Side-chain replacements in a nanobody against a BioF2-like protein

The target was a BioF2-like acetyltransferase domain-containing protein from Lachnospiraceae.

Target sequence: MIDVCYQKKFFQKFSLKVNQIWYPGAVSVSELLRQRRRADILFVHGVPFEQTKGRFCGWQEYHTCMNDITRPEEEMLAAVNKAVRYQFRRSEKDQLEVQFYTKTDIAQSPELMDTFAKLYERMYQSKGSDTKLNVSAVQKYLEADAILFSAVWHEGEMLVFHSYICDATDARLLHSASCFREESADQSMIGRANKRLHWEDILYFKKKGLLRYDWGGISDFDNPNGIDEFKLKFGGDKITYYNVFAGNTLSGKLAVTAMKLLKRVN

Starting nanobody, numbered sequentially along the chain: QVQLQESGGGLVQAGGSLRLSCAASGSISSSNAMGWYRQAPGKQREFVAISTGEVERYAGSVKGRFTISRDNAKNTVYLQMNSLEPEDTAVYYCNVYQGLRYYWGQGTQVTVSA

Modelled complex:
Amino acid sequence: MIDVCYQKKFFQKFSLKVNQIWYPGAVSVSELLRQRRRADILFVHGVPFEQTKGRFCGWQEYHTCMNDITRPEEEMLAAVNKAVRYQFRRSEKDQLEVQFYTKTDIAQSPELMDTFAKLYERMYQSKGSDTKLNVSAVQKYLEADAILFSAVWHEGEMLVFHSYICDATDARLLHSASCFREESADQSMIGRANKRLHWEDILYFKKKGLLRYDWGGISDFDNPNGIDEFKLKFGGDKITYYNVFAGNTLSGKLAVTAMKLLKRVN
Amino acid sequence: QVQLQESGGGLVQAGGSLRLSCAASGSISSSNAMGWYRQAPGKQREFVAISTGEVERYAGSVKGRFTISRDNAKNTVYLQMNSLEPEDTAVYYCNVYQGLRYYWGQGTQVTVSA
Repeated sequence: MIDVCYQKKFFQKFSLKVNQIWYPGAVSVSELLRQRRRADILFVHGVPFEQTKGRFCGWQEYHTCMNDITRPEEEMLAAVNKAVRYQFRRSEKDQLEVQFYTKTDIAQSPELMDTFAKLYERMYQSKGSDTKLNVSAVQKYLEADAILFSAVWHEGEMLVFHSYICDATDARLLHSASCFREESADQSMIGRANKRLHWEDILYFKKKGLLRYDWGGISDFDNPNGIDEFKLKFGGDKITYYNVFAGNTLSGKLAVTAMKLLKRVN
Repeated sequence: QVQLQESGGGLVQAGGSLRLSCAASGSISSSNAMGWYRQAPGKQREFVAISTGEVERYAGSVKGRFTISRDNAKNTVYLQMNSLEPEDTAVYYCNVYQGLRYYWGQGTQVTVSA
């Protein structure tokens, strides 16, 4: 179970304390509420439908893709799309350096967070968005020892990074960013680097004894976009789970009620 | 459906030892990960140990004191708990992982007196 708290703005005005809880396992939403939590509202991710019921609770259905990383590596590789497996072999010629960064590694090299944030921002700027990395939320996951970063370097430049929120058994893709270059050959190399990094991440978590790799969402199972199709090429399974938004304080209960009235949640 | 039965809990003095057992029923194999979690009064359920069949891993608070092992012929996982401390007092839960799903036992109480 991943369990962090941070302040979040609601309706552009009200700052509430949110308890983000990922993969609570057998711990029910009702039990989480009984545990004297100080947050105004709980965001409980990865629960079955039976946990969506409750006074001052809202919910969303969530679609994702998950890999069972307990399978033998050879079986996992055989389940990967043939063209993607070819890209893994091609990437061996690109002189790529794969690195993993724990809480300790980031503390020893504080400039890494700035590098991640800049790459993330530049990628979204190239797509016409002002989206930025939420460094304050990332810091809460770092404090909880619940986030891992990975990157591909080439000739001293970071081409790609991924971040995962994780507990003892589950890793969930949180951020993915690639650099942009105009040259077609460079774009092909960066595309190979990104595919290889996802595979290296899976092997990293398998070696650490984790059990599930969550791709962090599929927008539509029936009409997948290019990102959805990419994620589905790695031999994972389509999974539906539920996210619950549970009011804990009076302010949190009002916020959940407002979210339901505005049809932001069910 | 996988069903889990924990046993071996009880009262022990600080510095003592206990061995927990968890027998799994249903269709499981040596490739199915099995593990232990615990929940102390007023605290969150926390990871203790896991065996994937290839990798064994421990929470930092129990490393060097607790040992996970398994008997695949009996579909049973064990937790050998040595050098027990009052802070180890909790309900201990077994789990098994199969087919992207977790199955949980009902728990066994361990109480460590000063």

All structures here were computed, and every statement about binding is a prediction from a modeled interface rather than a measurement.

The first round made the replacement R57N in CDR2. The binder's Arg57 had hydrogen-bonded to the backbone of target Ala168 and Lys208 and rested against Ala168. Predicted affinity increased, and this variant became the baseline. Asn57 kept only the bond to Lys208. A short, neutral amide may sit more comfortably near a lysine than a long, positive side chain does, although the contacts alone did not explain the gain.

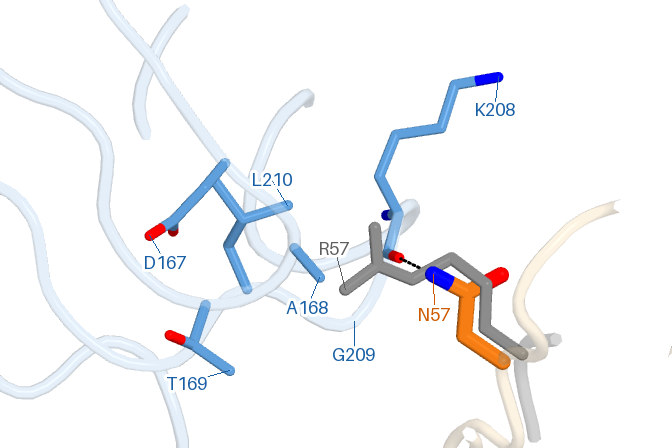
R57N near target Ala168 and Lys208, with the old side chain in gray, the new one in orange and target residues in blue. Here and below, any dashes link polar atoms that lie close in one sampled model; the text counts only contacts that most of the models share.

Round two combined S31T + A33N + L100P. In CDR1, Ser31 had no lasting contact, while Ala33 touched target Leu211. In CDR3, Leu100 lay against target Met66, Asp68, Arg212, Asp237 and Ile239, and its backbone hydrogen-bonded to Arg212. Predicted binding was much weaker, and the baseline stayed. The variant could not be placed reliably on the target. Proline restricts the backbone and lacks an amide hydrogen, making it a plausible cause, but the CDR1 changes may have contributed.

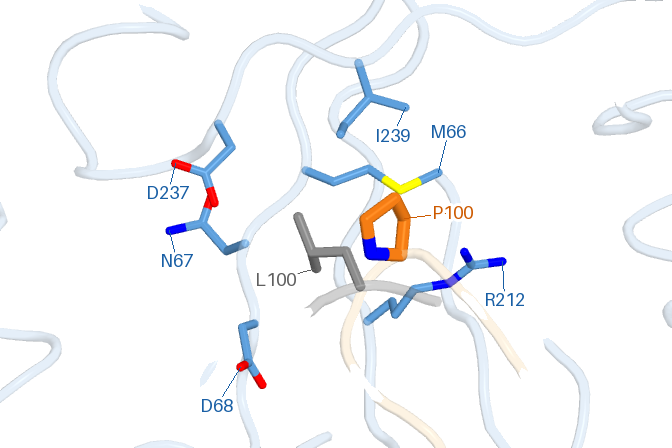
L100P overlaid on the earlier pose, beside target Met66, Arg212 and Ile239.

Round three tested V55A alone, at a CDR2 valine that sat against target Gly209. The variant was predicted to bind far more weakly and was dropped. Ala55 only grazed target Lys206, Lys207 and Gly209. Elsewhere, binder Arg45 and Asn57 gained contacts, but Ala33 left target Leu211 and Tyr102 lost its hydrogen bonds to target Thr169 and Asp170. Valine's fit against the glycine probably helped seat the whole binder.

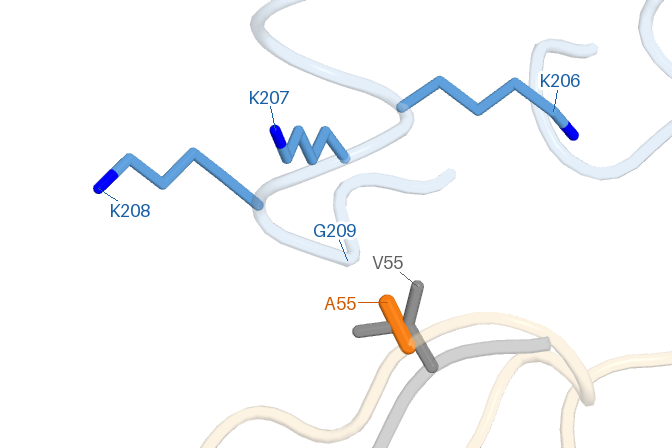
V55A beside target Lys206, Lys207 and Gly209.

In round four, I28T + N32R in CDR1 were joined by R101V in CDR3. None of the original residues touched the target consistently. Predicted binding was stronger, and all three replacements entered the baseline. Arg32 reached target Thr70 and Arg71, while Thr28 and Val101 formed no stable contacts. The longer side chain may have extended the interface, though its effect was not separated from those of the other two.

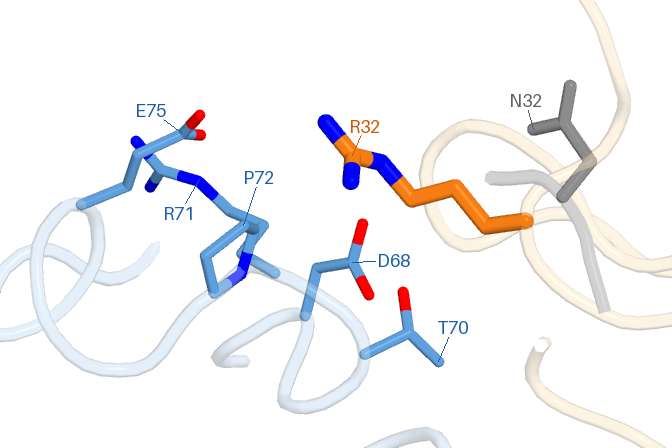
N32R near target Thr70 and Arg71.

Round five introduced I50K + Y97N + L100V. Ile50 in CDR2 had rested on target Leu211, and Leu100 on the patch around target Met66 and Ile239. Tyr97 in CDR3 had contacted target Asp68, Thr70, Leu211 and Arg212, with hydrogen bonds to Asp68 and the Leu211 backbone. Predicted affinity decreased sharply, so the set was discarded. No dependable pose emerged. Putting a charge beside a leucine while shortening two well-packed side chains probably removed too much nonpolar contact.

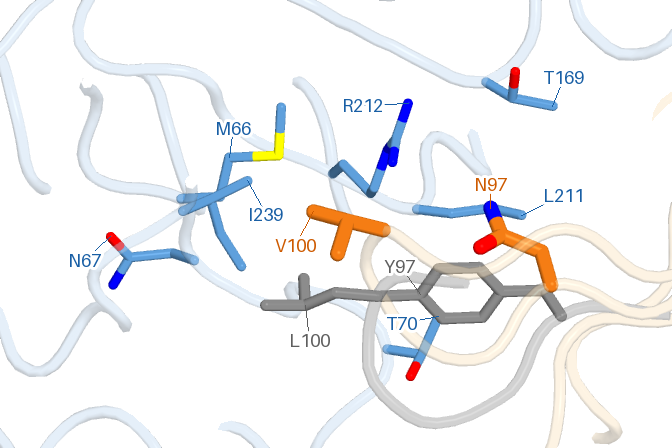
L100V + Y97N overlaid on the earlier pose, with target Met66, Leu211, Arg212 and Ile239.

Round six made I50L, exchanging the isoleucine against target Leu211 for its isomer. Predicted affinity was essentially unchanged, and the baseline kept Ile50. Leu50 met the same target residue, suggesting that this contact tolerated different branching in an aliphatic side chain of the same size.

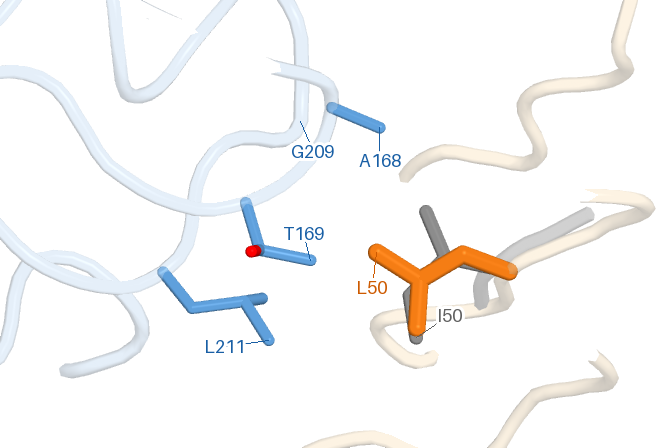
I50L next to target Leu211.

Round seven paired N57M + Y102R. Asn57 had bonded to the backbone of target Lys208. Tyr102, in CDR3, had hydrogen-bonded to target Thr169 and Asp170 and lain against both, as well as Leu211 and Arg212. The pair was predicted to bind much more weakly and was not kept. Its position on the target was uncertain. Methionine cannot donate asparagine's hydrogen bond, and arginine would replace an aromatic ring with a positive charge near Arg212, so either could have been responsible.

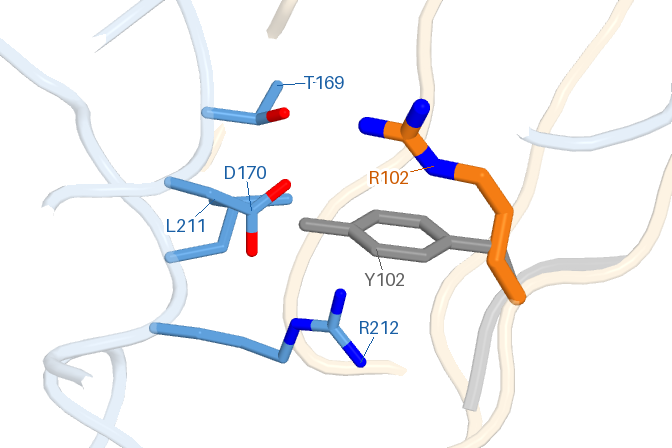
Y102R overlaid on the earlier pose, among target Thr169, Asp170, Leu211 and Arg212.

Round eight tried R32P + T52V + N57Q. Arg32 had touched target Thr70 and Arg71, Thr52 in CDR2 had brushed target Gly209 and Leu211, and Asn57 had bonded to target Lys208. Predicted affinity decreased, leaving the baseline in place. Pro32 had no persistent contact. However, Val52 settled against Thr70, Gly209 and Leu211, and Gln57 hydrogen-bonded to the backbone of target Ala168, Lys208 and Gly209. Losing the arginine or stiffening CDR1 may have outweighed these additions, which were not necessarily favorable themselves.

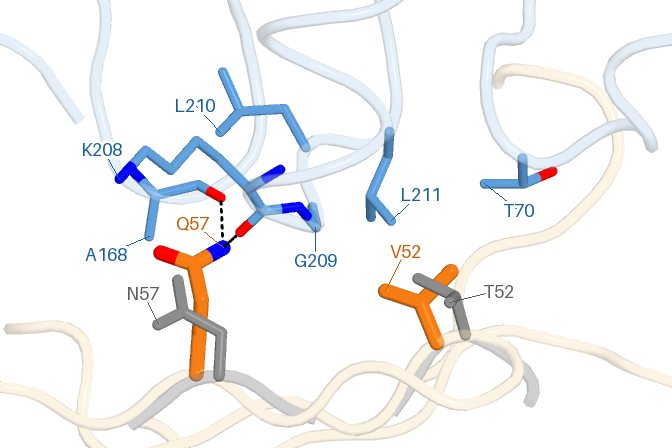
N57Q + T52V near target Thr70, Ala168, Lys208, Gly209 and Leu211.

Round nine combined V55Y + L100I + Y102I. Val55 had sat on target Gly209, while Leu100 and Tyr102 both met target Arg212. Predicted binding became far weaker, and none of the three was retained. Tyr55 lay against target Lys206 and Lys207 instead, Ile100 only skimmed Arg212 and target Ile239, and Ile102 made no sustained contact. Binder Thr52 and Asn57 gained contacts, but Tyr97 lost target Asp68 and Thr70. Hydrophobic character alone was apparently insufficient, and side-chain shape probably mattered too.

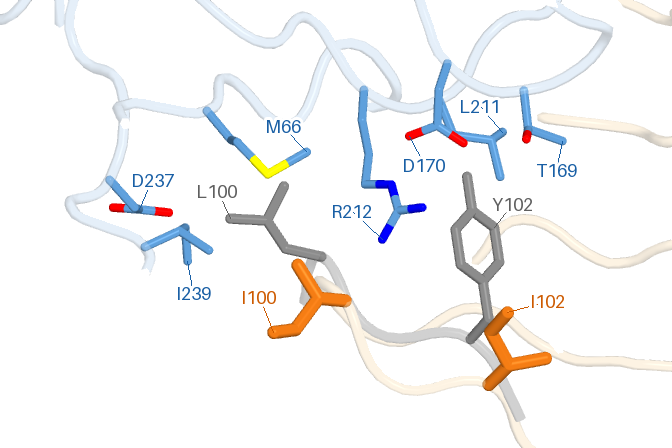
L100I + Y102I with target Thr169, Asp170, Arg212 and Ile239.

Round ten changed CDR3 with Y97P + L100K + Y102F. All three original residues had contacted target Arg212, and the tyrosines had hydrogen-bonded to target Asp68, Thr169 and Asp170. A large decrease in predicted affinity followed, and the baseline stood. Pro97 touched only target Leu211, and Lys100 shifted toward target Pro48, Thr240 and Tyr241 while still meeting Ile239. Phe102 stayed against Thr169 and Arg212 but, lacking a hydroxyl, made no hydrogen bonds. The loop seemed to have lost the polar contacts that positioned it.

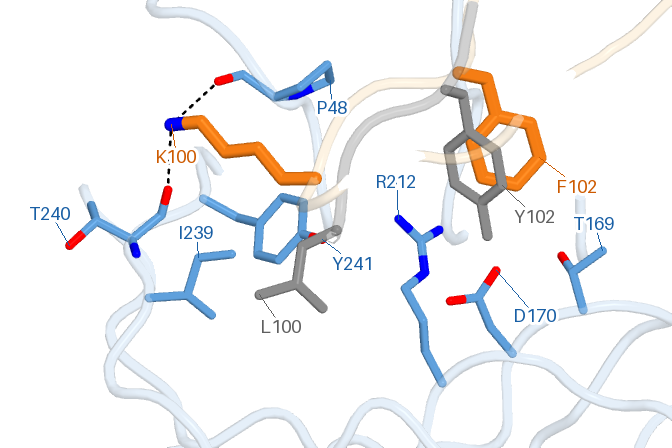
L100K + Y102F near target Pro48, Thr169, Arg212 and Ile239, with the old binder overlaid on the new pose.

Round eleven tested Y97W + Y102Q, replacing the tyrosines bonded to target Asp68 and Asp170, respectively. This design was predicted to bind more weakly and was set aside. Trp97 contacted target Thr169, Leu211 and Arg212 without tyrosine's hydrogen bonds, and Gln102 merely brushed target Gly25. Binder Leu100 also lost its backbone bond to Arg212. An aromatic ring alone or a polar group alone seemed a poor substitute for tyrosine, which offers both.

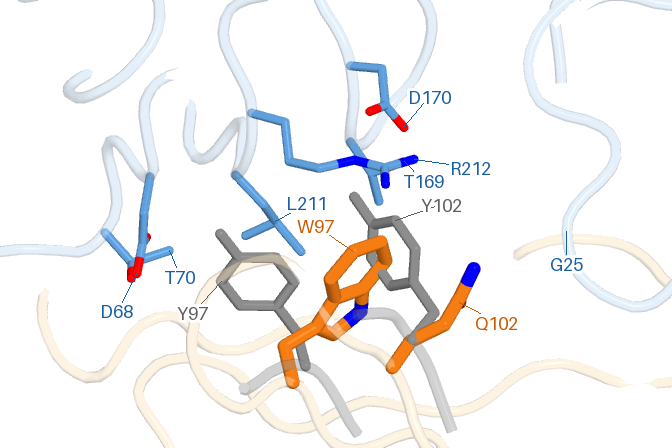
Y97W + Y102Q with target Gly25, Asp68, Thr169, Leu211 and Arg212.

Round twelve made S31I + G99K, in CDR1 and CDR3, where neither original residue had a lasting target contact. Predicted affinity increased, and the pair joined the baseline. Ile31 still made no regular contact, and Lys99 only lightly touched target Asp68. Charge attraction or a less flexible loop may have helped, but such sparse contacts left the gain largely unexplained.

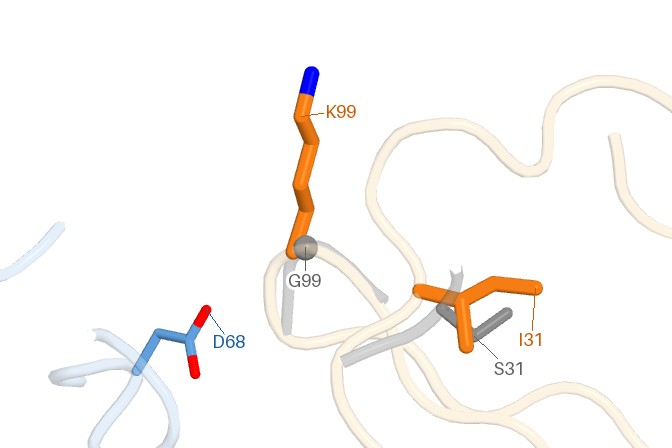
G99K + S31I, with target Asp68.

Round thirteen paired I50F + Y102V. Ile50 had touched target Leu211, and Tyr102 had bonded to target Thr169 and Asp170 while lying against Asp170, Leu211 and Arg212. Predicted binding was much weaker, so the baseline was unchanged. Phe50 reached Thr169 as well as Leu211, whereas Val102 had no consistent contact. The missing tyrosine was the likelier cause, though the bulkier residue at position 50 could not be excluded.

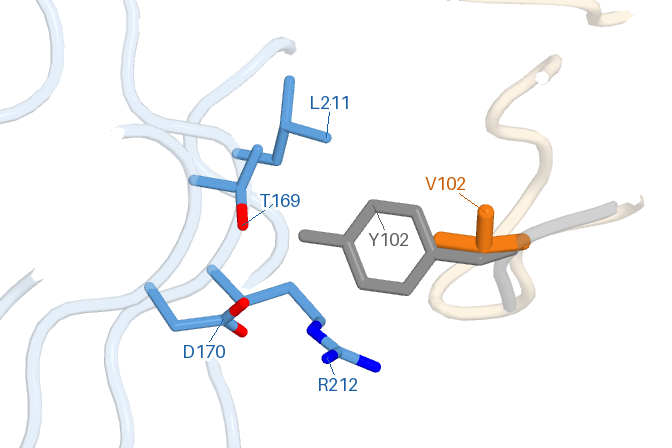
Y102V near target Thr169, Asp170, Leu211 and Arg212.

Round fourteen tested Y97D alone, at the tyrosine spanning target Asp68, Thr70, Leu211 and Arg212. Predicted affinity decreased greatly, and Tyr97 was retained. Asp97 still touched Leu211 and formed a salt bridge with Arg212, but its negative charge lay close to Asp68. Although binder Arg32 gained a salt bridge with Asp68, Leu100 lost its backbone bond to Arg212, and Tyr102 no longer rested on target Asp170 or Leu211. The new ion pairs apparently could not offset the repulsion and the loss of tyrosine's ring and hydroxyl.

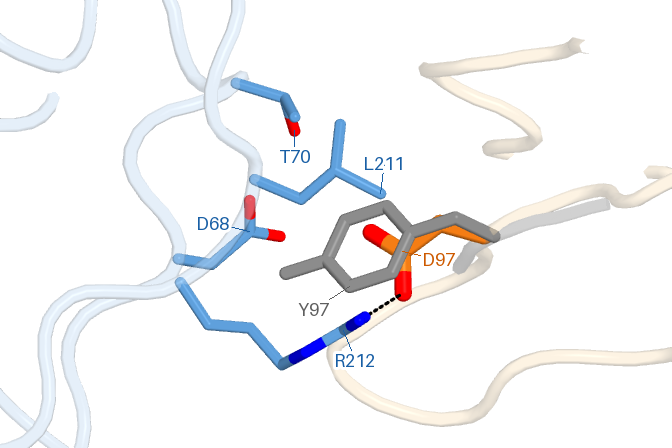
Y97D among target Asp68, Thr70, Leu211 and Arg212.

The best design was the baseline from round twelve, carrying I28T + S31I + N32R + R57N + G99K + R101V. It had a confidently modeled interface and was predicted to bind far more tightly than the starting nanobody.

Final sequence: QVQLQESGGGLVQAGGSLRLSCAASGSTSSIRAMGWYRQAPGKQREFVAISTGEVENYAGSVKGRFTISRDNAKNTVYLQMNSLEPEDTAVYYCNVYQKLVYYWGQGTQVTVSA

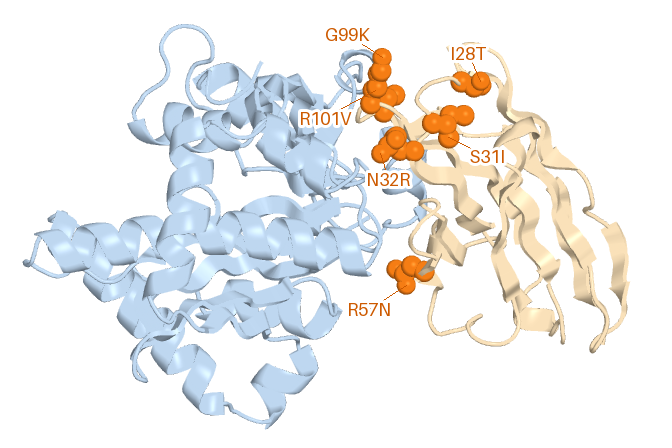
The final complex, with the target in pale blue, the binder in pale orange and side chains that differ from the start as orange spheres.

For this target, the predictions favored a CDR3 built around Tyr97, Leu100 and Tyr102. The tyrosines laid their rings against target Leu211 and Arg212 and hydrogen-bonded to target Asp68, Thr169 and Asp170, while the leucine fitted against target Met66 and Ile239. Every variant that altered any of them had weaker predicted binding, although only Tyr97 was changed in isolation.

Around this core, the models favored isoleucine or leucine at binder position 50 against target Leu211, valine at 55 against target Gly209, and asparagine at 57 bonding to the target's Lys208 backbone. Arg32 and Lys99 arrived in favorable combinations, suggesting room for long, basic side chains near target Thr70 and Asp68. The predictions argued against shrinking Val55, placing an acid at 97, or giving up the CDR3 tyrosines and leucine for new contacts elsewhere.